Engineer: The target is bacterial L-rhamnose mutarotase: MKRKASIMFVHQDKYEEYKQRHDDIWPEMAEALKAHGAHHYSIFLDEETGRLFAYLEIEDEEKWRKMADTEVCQRWWKSMAPLMKTNSDFSPVAIDLKEVFYLD

The starting antibody Fv, numbered sequentially along each chain, is: VH: QVQLLESGGKLVKPGGSLRLSCAASGFTFSDSSMIWIRQAPGKGLEWISYIFGRSNVKIYADSLMGRFTISRDNAKNSLYLQMNSLRTEDTAVYYCARDSFNNDDDDDEPEYSVHWGQGTLVTVSS VL: DIVMTQSPLSLPVTPGEPASISCRSSQSLLGSDGTVLVEWYLQKPGQSPQLLIYLNSYRASGVPDRFSGSGSGTDFTLKISRVEAEDAGVYYCMQFSPYGYTFGGGTKVEIK

The two are predicted to dock like this:
């Protein structure tokens, strides 16, 4: 499996709602994430800056890329867009991070 | 400026076929999800089809199963609707539309918008 | 498919007065996280539709704050706190779900 990390951005007045929305994530969204090969998906918030640090492990890059092409992901992105910085296609603005250390 | 211009609407006999086009400008077409909607004269809005920008995945209204096909040509910034086996109840103004969020780089407030074309009239009549 | 039923069909309103438009879905539109995927559109005479409200309660860009959306489950409402002459037209609710998109039948708002 490949490890991936990225930074996303939640609006400062939306921290509590962001957490609640994920605590109660749609069952069909959770199923789609797993079906597209996501494992050990964690999101951490830096409350001073609004940066979200996402970490996950994926089975395959191409399989994971197709997650964005699901109707459930599009609905989820549209529903989350008021809480965070987004691109014009509703996807979260994200900065991919380079892995610089791994200890098994 | 987002601009959408539908074309190809005309008078067609029942059982006939017609292809509609939607010319797009002012945004990155290849990444955009696009929609066809129609409105029969004096009636309400009816969704027809949705195509995702990234995957070419397509969904259709159940009432139109097998008769209509959505497609896109990213090189020409064009969306298409192929309509076959046309019926009199398919008489309508046909709109293309684009879902998007508009974000300025320094703007923390996301903006959801749906941009609609002006429509093209399809008349199905003997 | 999910059916969206609007009422009233026609709504004559005196300028400056409030207006209320109802939309009812055949199934609950409430997500497990509390999200409601309902939109409201206005089609003014001779124009393409324009988005007013998304996610049940968020105003689209440029929409005056006299427009508000609310509701949960199967019952949704668009309110106009003080109707103006430019608000005349046909209002549509819309939902999107895994089964596609469905519009309500429309409510014609007329200024008296």
């Amino acid at each position: 499996m490949k490890r991936k990390a990225s930074i996303m951005f939640v609006h400062q007045d939306k921290y509590e709602e962001y957490k609640q929305r994920h605590d109660d994530i749609w069952p069909e969204m959770a199923e789609a994430l797993k079906a597209h090969g996501a494992h050990h998906y964690s999101i951490f918030l830096d409350e001073e800056t609004g940066r979200l640090f996402a970490y996950l492990e994926i089975e395959d890059e191409e399989k994971w890329r197709k997650m964005a092409d699901t109707e459930v992901c599009q609905r989820w992105w549209k529903s989350m867009a008021p809480l965070m910085k987004t691109n014009s296609d509703f996807s979260p603005v994200a900065i991919d991070l380079k892995e610089v250390f791994y200890l098994d | 400026q987002v601009q959408l211009l539908e074309s190809g609407g005309k008078l067609v006999k029942p059982g006939g076929s017609l292809r509609l086009s939607c010319a797009a400008s002012g945004f990155t077409f290849s990444d955009s999800s696009m929609i066809w909607i129609r409105q029969a004269p004096g009636k309400g809005l009816e969704w027809i089809s949705y195509i995702f920008g990234r995957s070419n995945v397509k969904i259709y209204a159940d009432s139109l199963m097998g008769r209509f096909t959505i497609s896109r040509d990213n090189a020409k910034n064009s969306l298409y609707l192929q309509m076959n086996s046309l019926r009199t109840e398919d008489t309508a103004v046909y709109y293309c539309a684009r879902d998007s969020f508009n974000n300025d780089d320094d703007d923390d407030e996301p903006e959801y918008s749906v941009h609609w074309g002006q429509g093209t009239l399809v008349t199905v009549s003997s | 498919d999910i059916v969206m039923t609007q009422s009233p069909l026609s709504l004559p309103v005196t300028p400056g007065e409030p207006a209320s438009i109802s939309c009812r879905s055949s199934q609950s539109l409430l997500g497990s996280d509390g999200t409601v995927l309902v939109e409201w559109y206005l089609q003014k005479p001779g124009q393409s539709p324009q988005l007013l409200i998304y996610l049940n309660s968020y105003r689209a860009s440029g929409v005056p704050d006299r427009f508000s959306g609310s509701g949960s489950g199967t019952d949704f409402t668009l309110k106009i706190s003080r109707v103006e002459a430019e608000d005349a037209g046909v209002y549509y609710c819309m939902q999107f779900s895994p089964y596609g998109y469905t519009f309500g039948g429309g409510t014609k708002v007329e200024i008296k």

Analyst: All structures and outcomes here are model predictions, untested by experiment.

Engineer: What comes of heavy N102->D + light G31->D + light V36->T? Only light G31 reaches the target, grazing W26.

Analyst: The variant ranks lower than the start, our baseline. None of the new residues makes a steady contact. Target K78 gains partners while target H11 loses some, leaving the cause unclear.

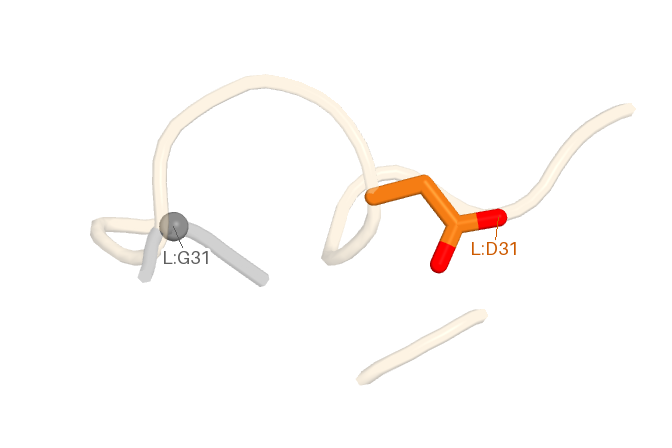
Light G31->D, with the old binder overlaid on the new pose and no target residue near enough to draw (old side chains are gray, new ones orange, target residues blue). Throughout, dashed lines are the polar contacts of just the one model drawn; some don't hold up in repeat predictions, and the text doesn't count them.

Engineer: And heavy S55->L + heavy D108->Y + light Y58->H?

Analyst: Heavy S55 touches target D69, heavy D108 bonds with target H11 and K85, and light Y58 lies against target P82. The changes are predicted to destabilize the complex severely. No reliable pose emerges; removing the charge that pairs with K85 may contribute.

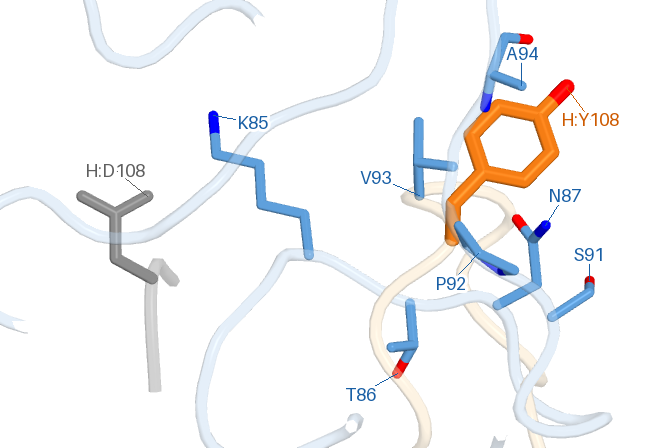
Heavy D108->Y, overlaid on the baseline pose near target K85, T86 and N87.

Engineer: What about heavy P110->Y + light S32->L + light Y58->F?

Analyst: Heavy P110 contacts target H11, A81 and P82, the last shared with light Y58. Light S32 hydrogen-bonds to the target backbone at D24, I25 and W26. This ranks far lower, with its placement uncertain. Leucine's inability to replace serine's hydroxyl is one possible cause.

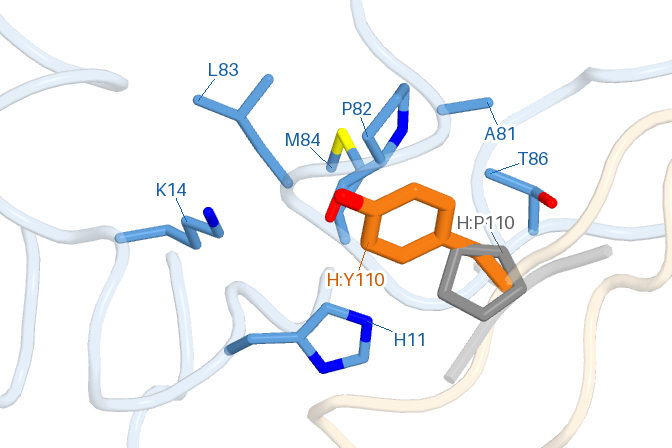
Heavy P110->Y, overlaid on the baseline pose near target H11, A81 and P82.

Engineer: How does heavy F101->Y + heavy Y112->Q fare?

Analyst: Both original rings rest on target F90; heavy F101 also touches target A81 and forms a backbone hydrogen bond with S88. The pair is predicted to impair binding greatly, and there is no dependable pose to show why.

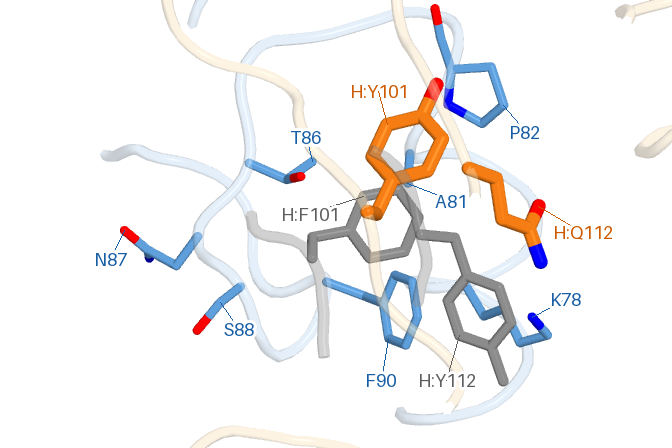
Heavy F101->Y + heavy Y112->Q beside target K78, A81, S88 and F90.

Engineer: And heavy G53->A + heavy F101->Y?

Analyst: The glycine has no steady target contact, while the phenylalanine meets target A81, S88 and F90. The variant ranks far lower. Its docking is unresolved, and neither change can be singled out.

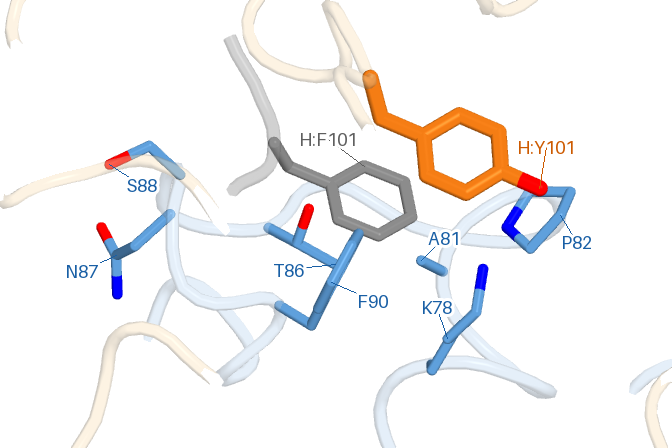
Heavy F101->Y beside target A81, P82 and F90.

Engineer: What does heavy D99->E + light G31->A do?

Analyst: Heavy D99 forms a salt bridge with target K78 and touches F90; light G31 grazes target W26. Predicted binding improves, making this the baseline. Glutamate keeps both contacts, alanine settles against W26, and heavy N103 picks up target H11. The acid's longer reach or the methyl against tryptophan could explain the gain.

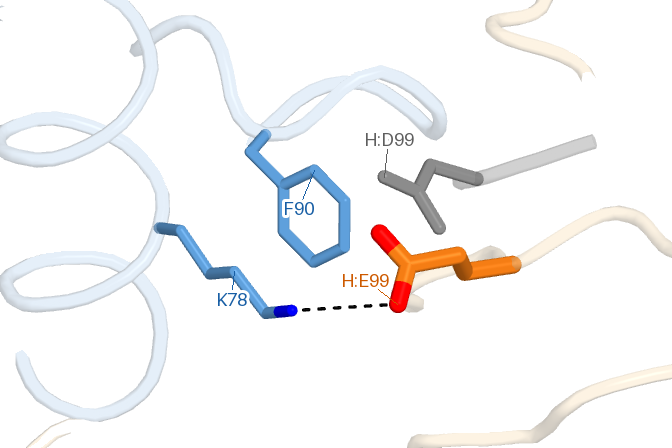
Heavy D99->E with target K78 and F90.

Engineer: How about light S32->Y + light S97->H?

Analyst: Light S32 bonds to the target backbone from D24 to W26, and light S97 skims target E71 and R75. A large destabilization of the complex is predicted. Tyrosine lies against target D24, W26 and P27 without those bonds, histidine merely brushes R75, and light T35 loses target W26. Ring packing probably cannot replace a small, well-placed hydroxyl.

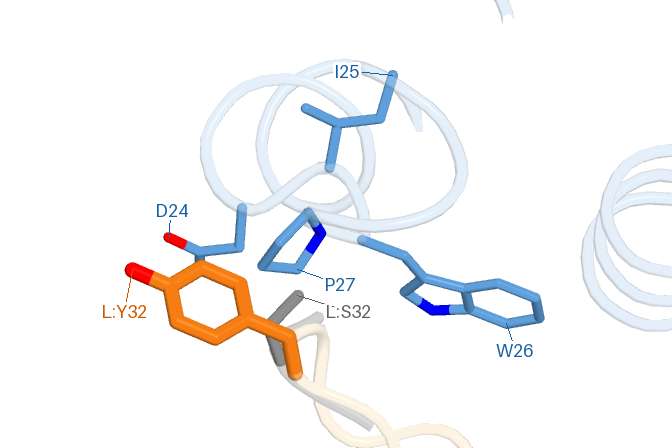
Light S32->Y with target D24, I25, W26 and P27.

Engineer: And light A31->S + light T35->N + light S97->T?

Analyst: Light A31 and T35 both contact target W26; the threonine also touches target S79 and hydrogen-bonds to R21. Light S97 makes only glancing contact. This ranks far below the baseline and yields no trustworthy pose. Losing methyl groups beside W26 may be responsible.

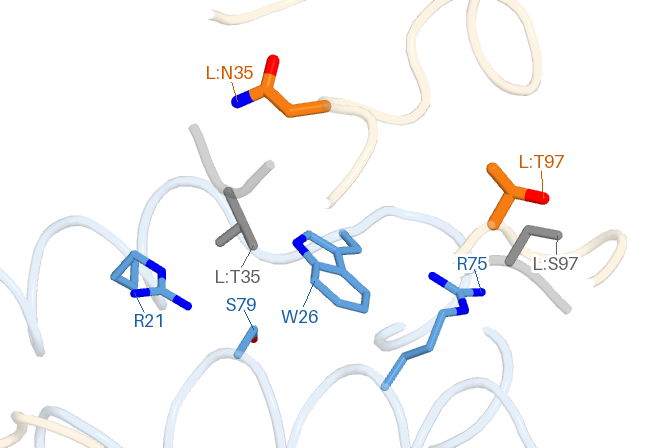
Light T35->N + light S97->T, overlaid on the baseline pose near target R21, W26, R75 and S79.

Engineer: What happens with heavy R54->H + heavy F101->W + light T35->W?

Analyst: Heavy R54 pairs with the charge of target D89 and contacts W77 and S91. Heavy F101 meets target A81, P82, S88 and F90; light T35 meets target R21, W26 and S79. Binding is predicted to be sharply impaired. The pose shifts: histidine touches D89 without a salt bridge, heavy W101 trades the S88 bond for one to target T86, and light W35 only leans on R21. Lost charge and added bulk are plausible causes.

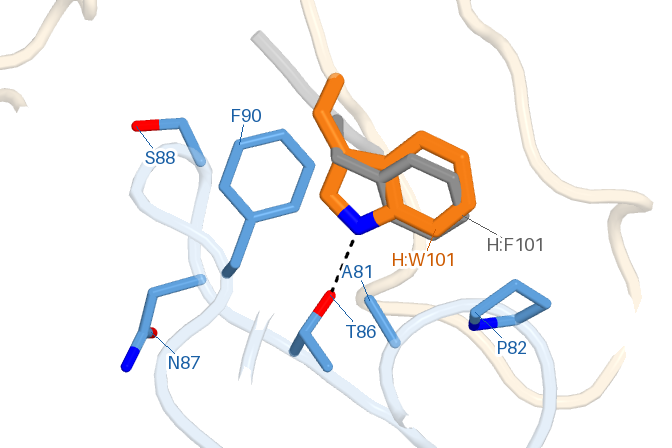
Heavy F101->W with target A81, P82, T86 and F90.

Engineer: And heavy D104->Q + light D33->T?

Analyst: Heavy D104 brushes target K85 and T86. Light D33 forms a salt bridge with target R21 and hydrogen bonds with Q20, D24 and W26. The variant ranks much lower. The antibody shifts, and neither replacement holds a target contact. Dismantling the light D33 network likely matters most.

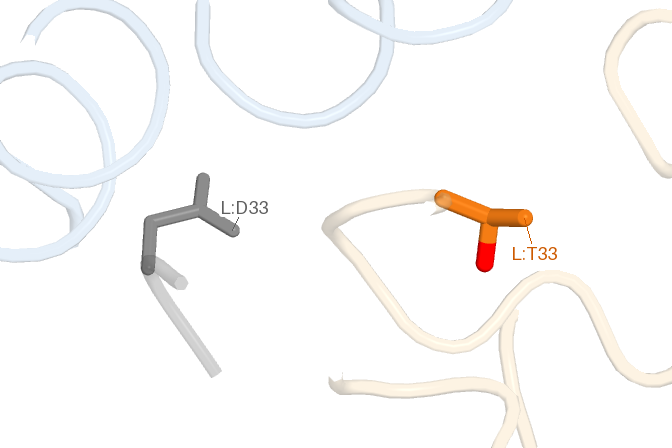
Light D33->T, with the old binder overlaid on the new pose and no target residue near enough to draw.

Engineer: What of heavy S33->N + heavy F101->Y + heavy Y112->Q?

Analyst: Heavy S33 has no steady target partner. Both rings contact target F90, and heavy Y112 now also bonds to target K78. The variant ranks higher and becomes the baseline. Asparagine grazes target D89 and F90, heavy Y101 preserves the phenylalanine's contacts, and glutamine retains only F90. These contacts hardly explain the gain. Since the latter two changes rank far lower on the starting design, they apparently depend on heavy N33, heavy E99, light A31 or some combination.

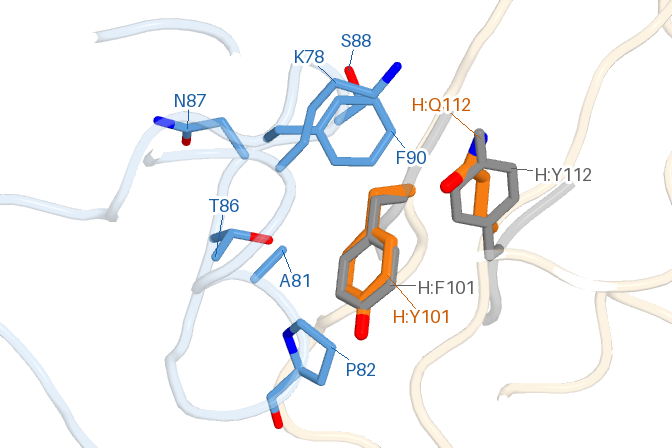
Heavy F101->Y + heavy Y112->Q with target K78, P82, S88 and F90.

Engineer: How does heavy E99->Y + light Y101->H compare?

Analyst: Heavy E99 pairs with target K78 and touches F90, while light Y101 hydrogen-bonds to target E71. The changes are predicted to destabilize the complex greatly. The new tyrosine keeps F90 but cannot form the salt bridge, and histidine loses E71. Both aspartate and glutamate supply that bridge, suggesting that charge matters here.

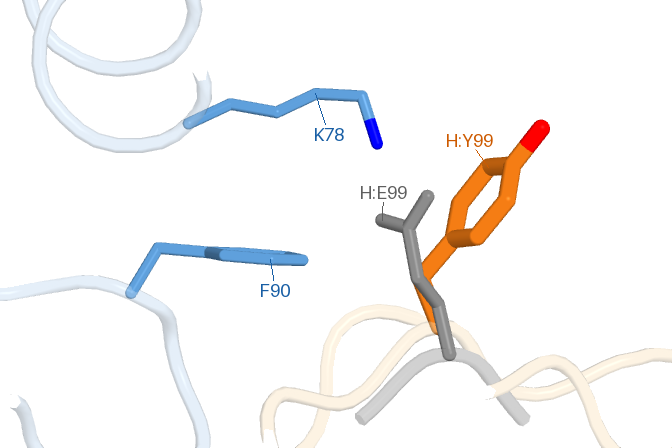
Heavy E99->Y with target K78 and F90.

Engineer: And heavy F52->M + light L55->H + light Y58->I?

Analyst: Heavy F52 rests on target Q74, light L55 on target S79 and P82, and light Y58 on P82. This ranks far lower, without a credible pose. Reshaping the nonpolar cover over the proline may hurt, though no change is isolated.

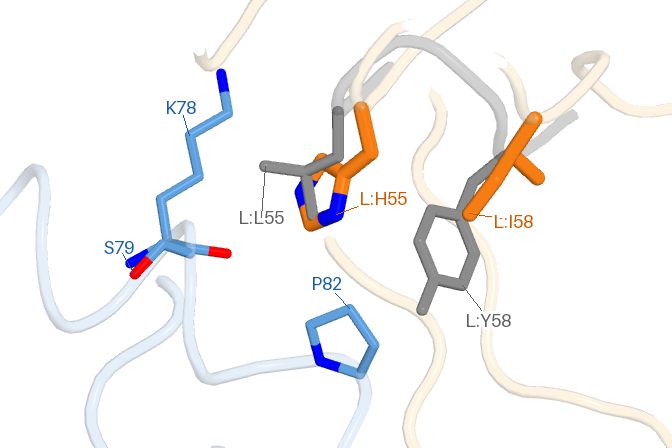
Light L55->H + light Y58->I, overlaid on the baseline pose near target K78, S79 and P82.

Engineer: What about heavy N33->A + light S97->E?

Analyst: Heavy N33 grazes target D89 and F90, and light S97 skims target E71 and R75. The pair is predicted to impair binding. Alanine loses contact, and glutamate stays peripheral. Heavy F52 gains packing, but heavy R54 leaves target W77 and light E39 loses its salt bridge to target K78, so the cost may be indirect.

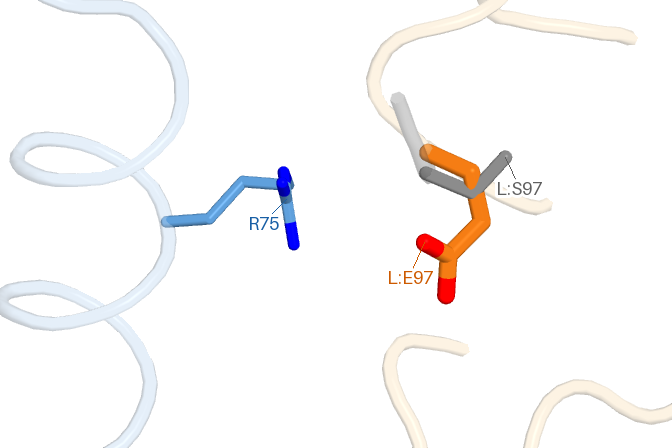
Light S97->E with target R75.

Engineer: Which design is best overall?

Analyst: The one carrying heavy S33->N + heavy D99->E + heavy F101->Y + heavy Y112->Q + light G31->A, which ranks far higher than the start and has a confidently predicted interface: VH: QVQLLESGGKLVKPGGSLRLSCAASGFTFSDSNMIWIRQAPGKGLEWISYIFGRSNVKIYADSLMGRFTISRDNAKNSLYLQMNSLRTEDTAVYYCARESYNNDDDDDEPEQSVHWGQGTLVTVSS VL: DIVMTQSPLSLPVTPGEPASISCRSSQSLLASDGTVLVEWYLQKPGQSPQLLIYLNSYRASGVPDRFSGSGSGTDFTLKISRVEAEDAGVYYCMQFSPYGYTFGGGTKVEIK

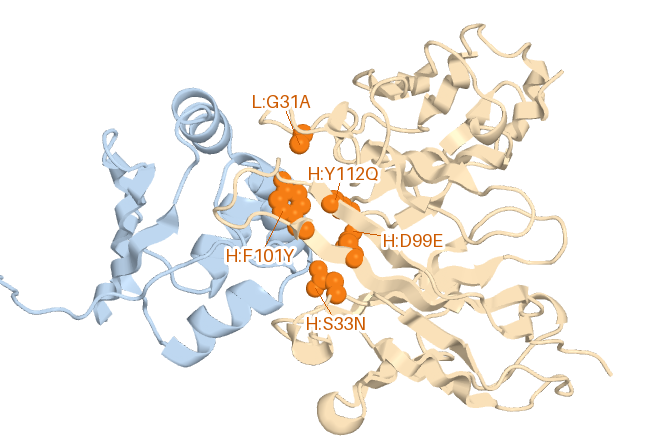
The whole complex, with the target pale blue, the binder pale orange and side chains that differ from the start as orange spheres.

Engineer: What does this target want from a binder?

Analyst: Around target R21 and D24 to W26, the predictions favor compact side chains: light A31 for packing, light S32 for backbone hydrogen bonds, acidic light D33, and light T35 with both hydroxyl and methyl. They favor an acid at heavy 99 facing target K78, an aromatic ring at heavy 101 against target F90, heavy R54 near target D89, and light L55 and Y58 over target P82.

Heavy Y101 and Q112 are favored only alongside the other retained changes. Variants that put bulk at light 32 or 35, or remove the acids at light 33 or heavy 99, rank far lower, although each position's role is inferred from changes made together.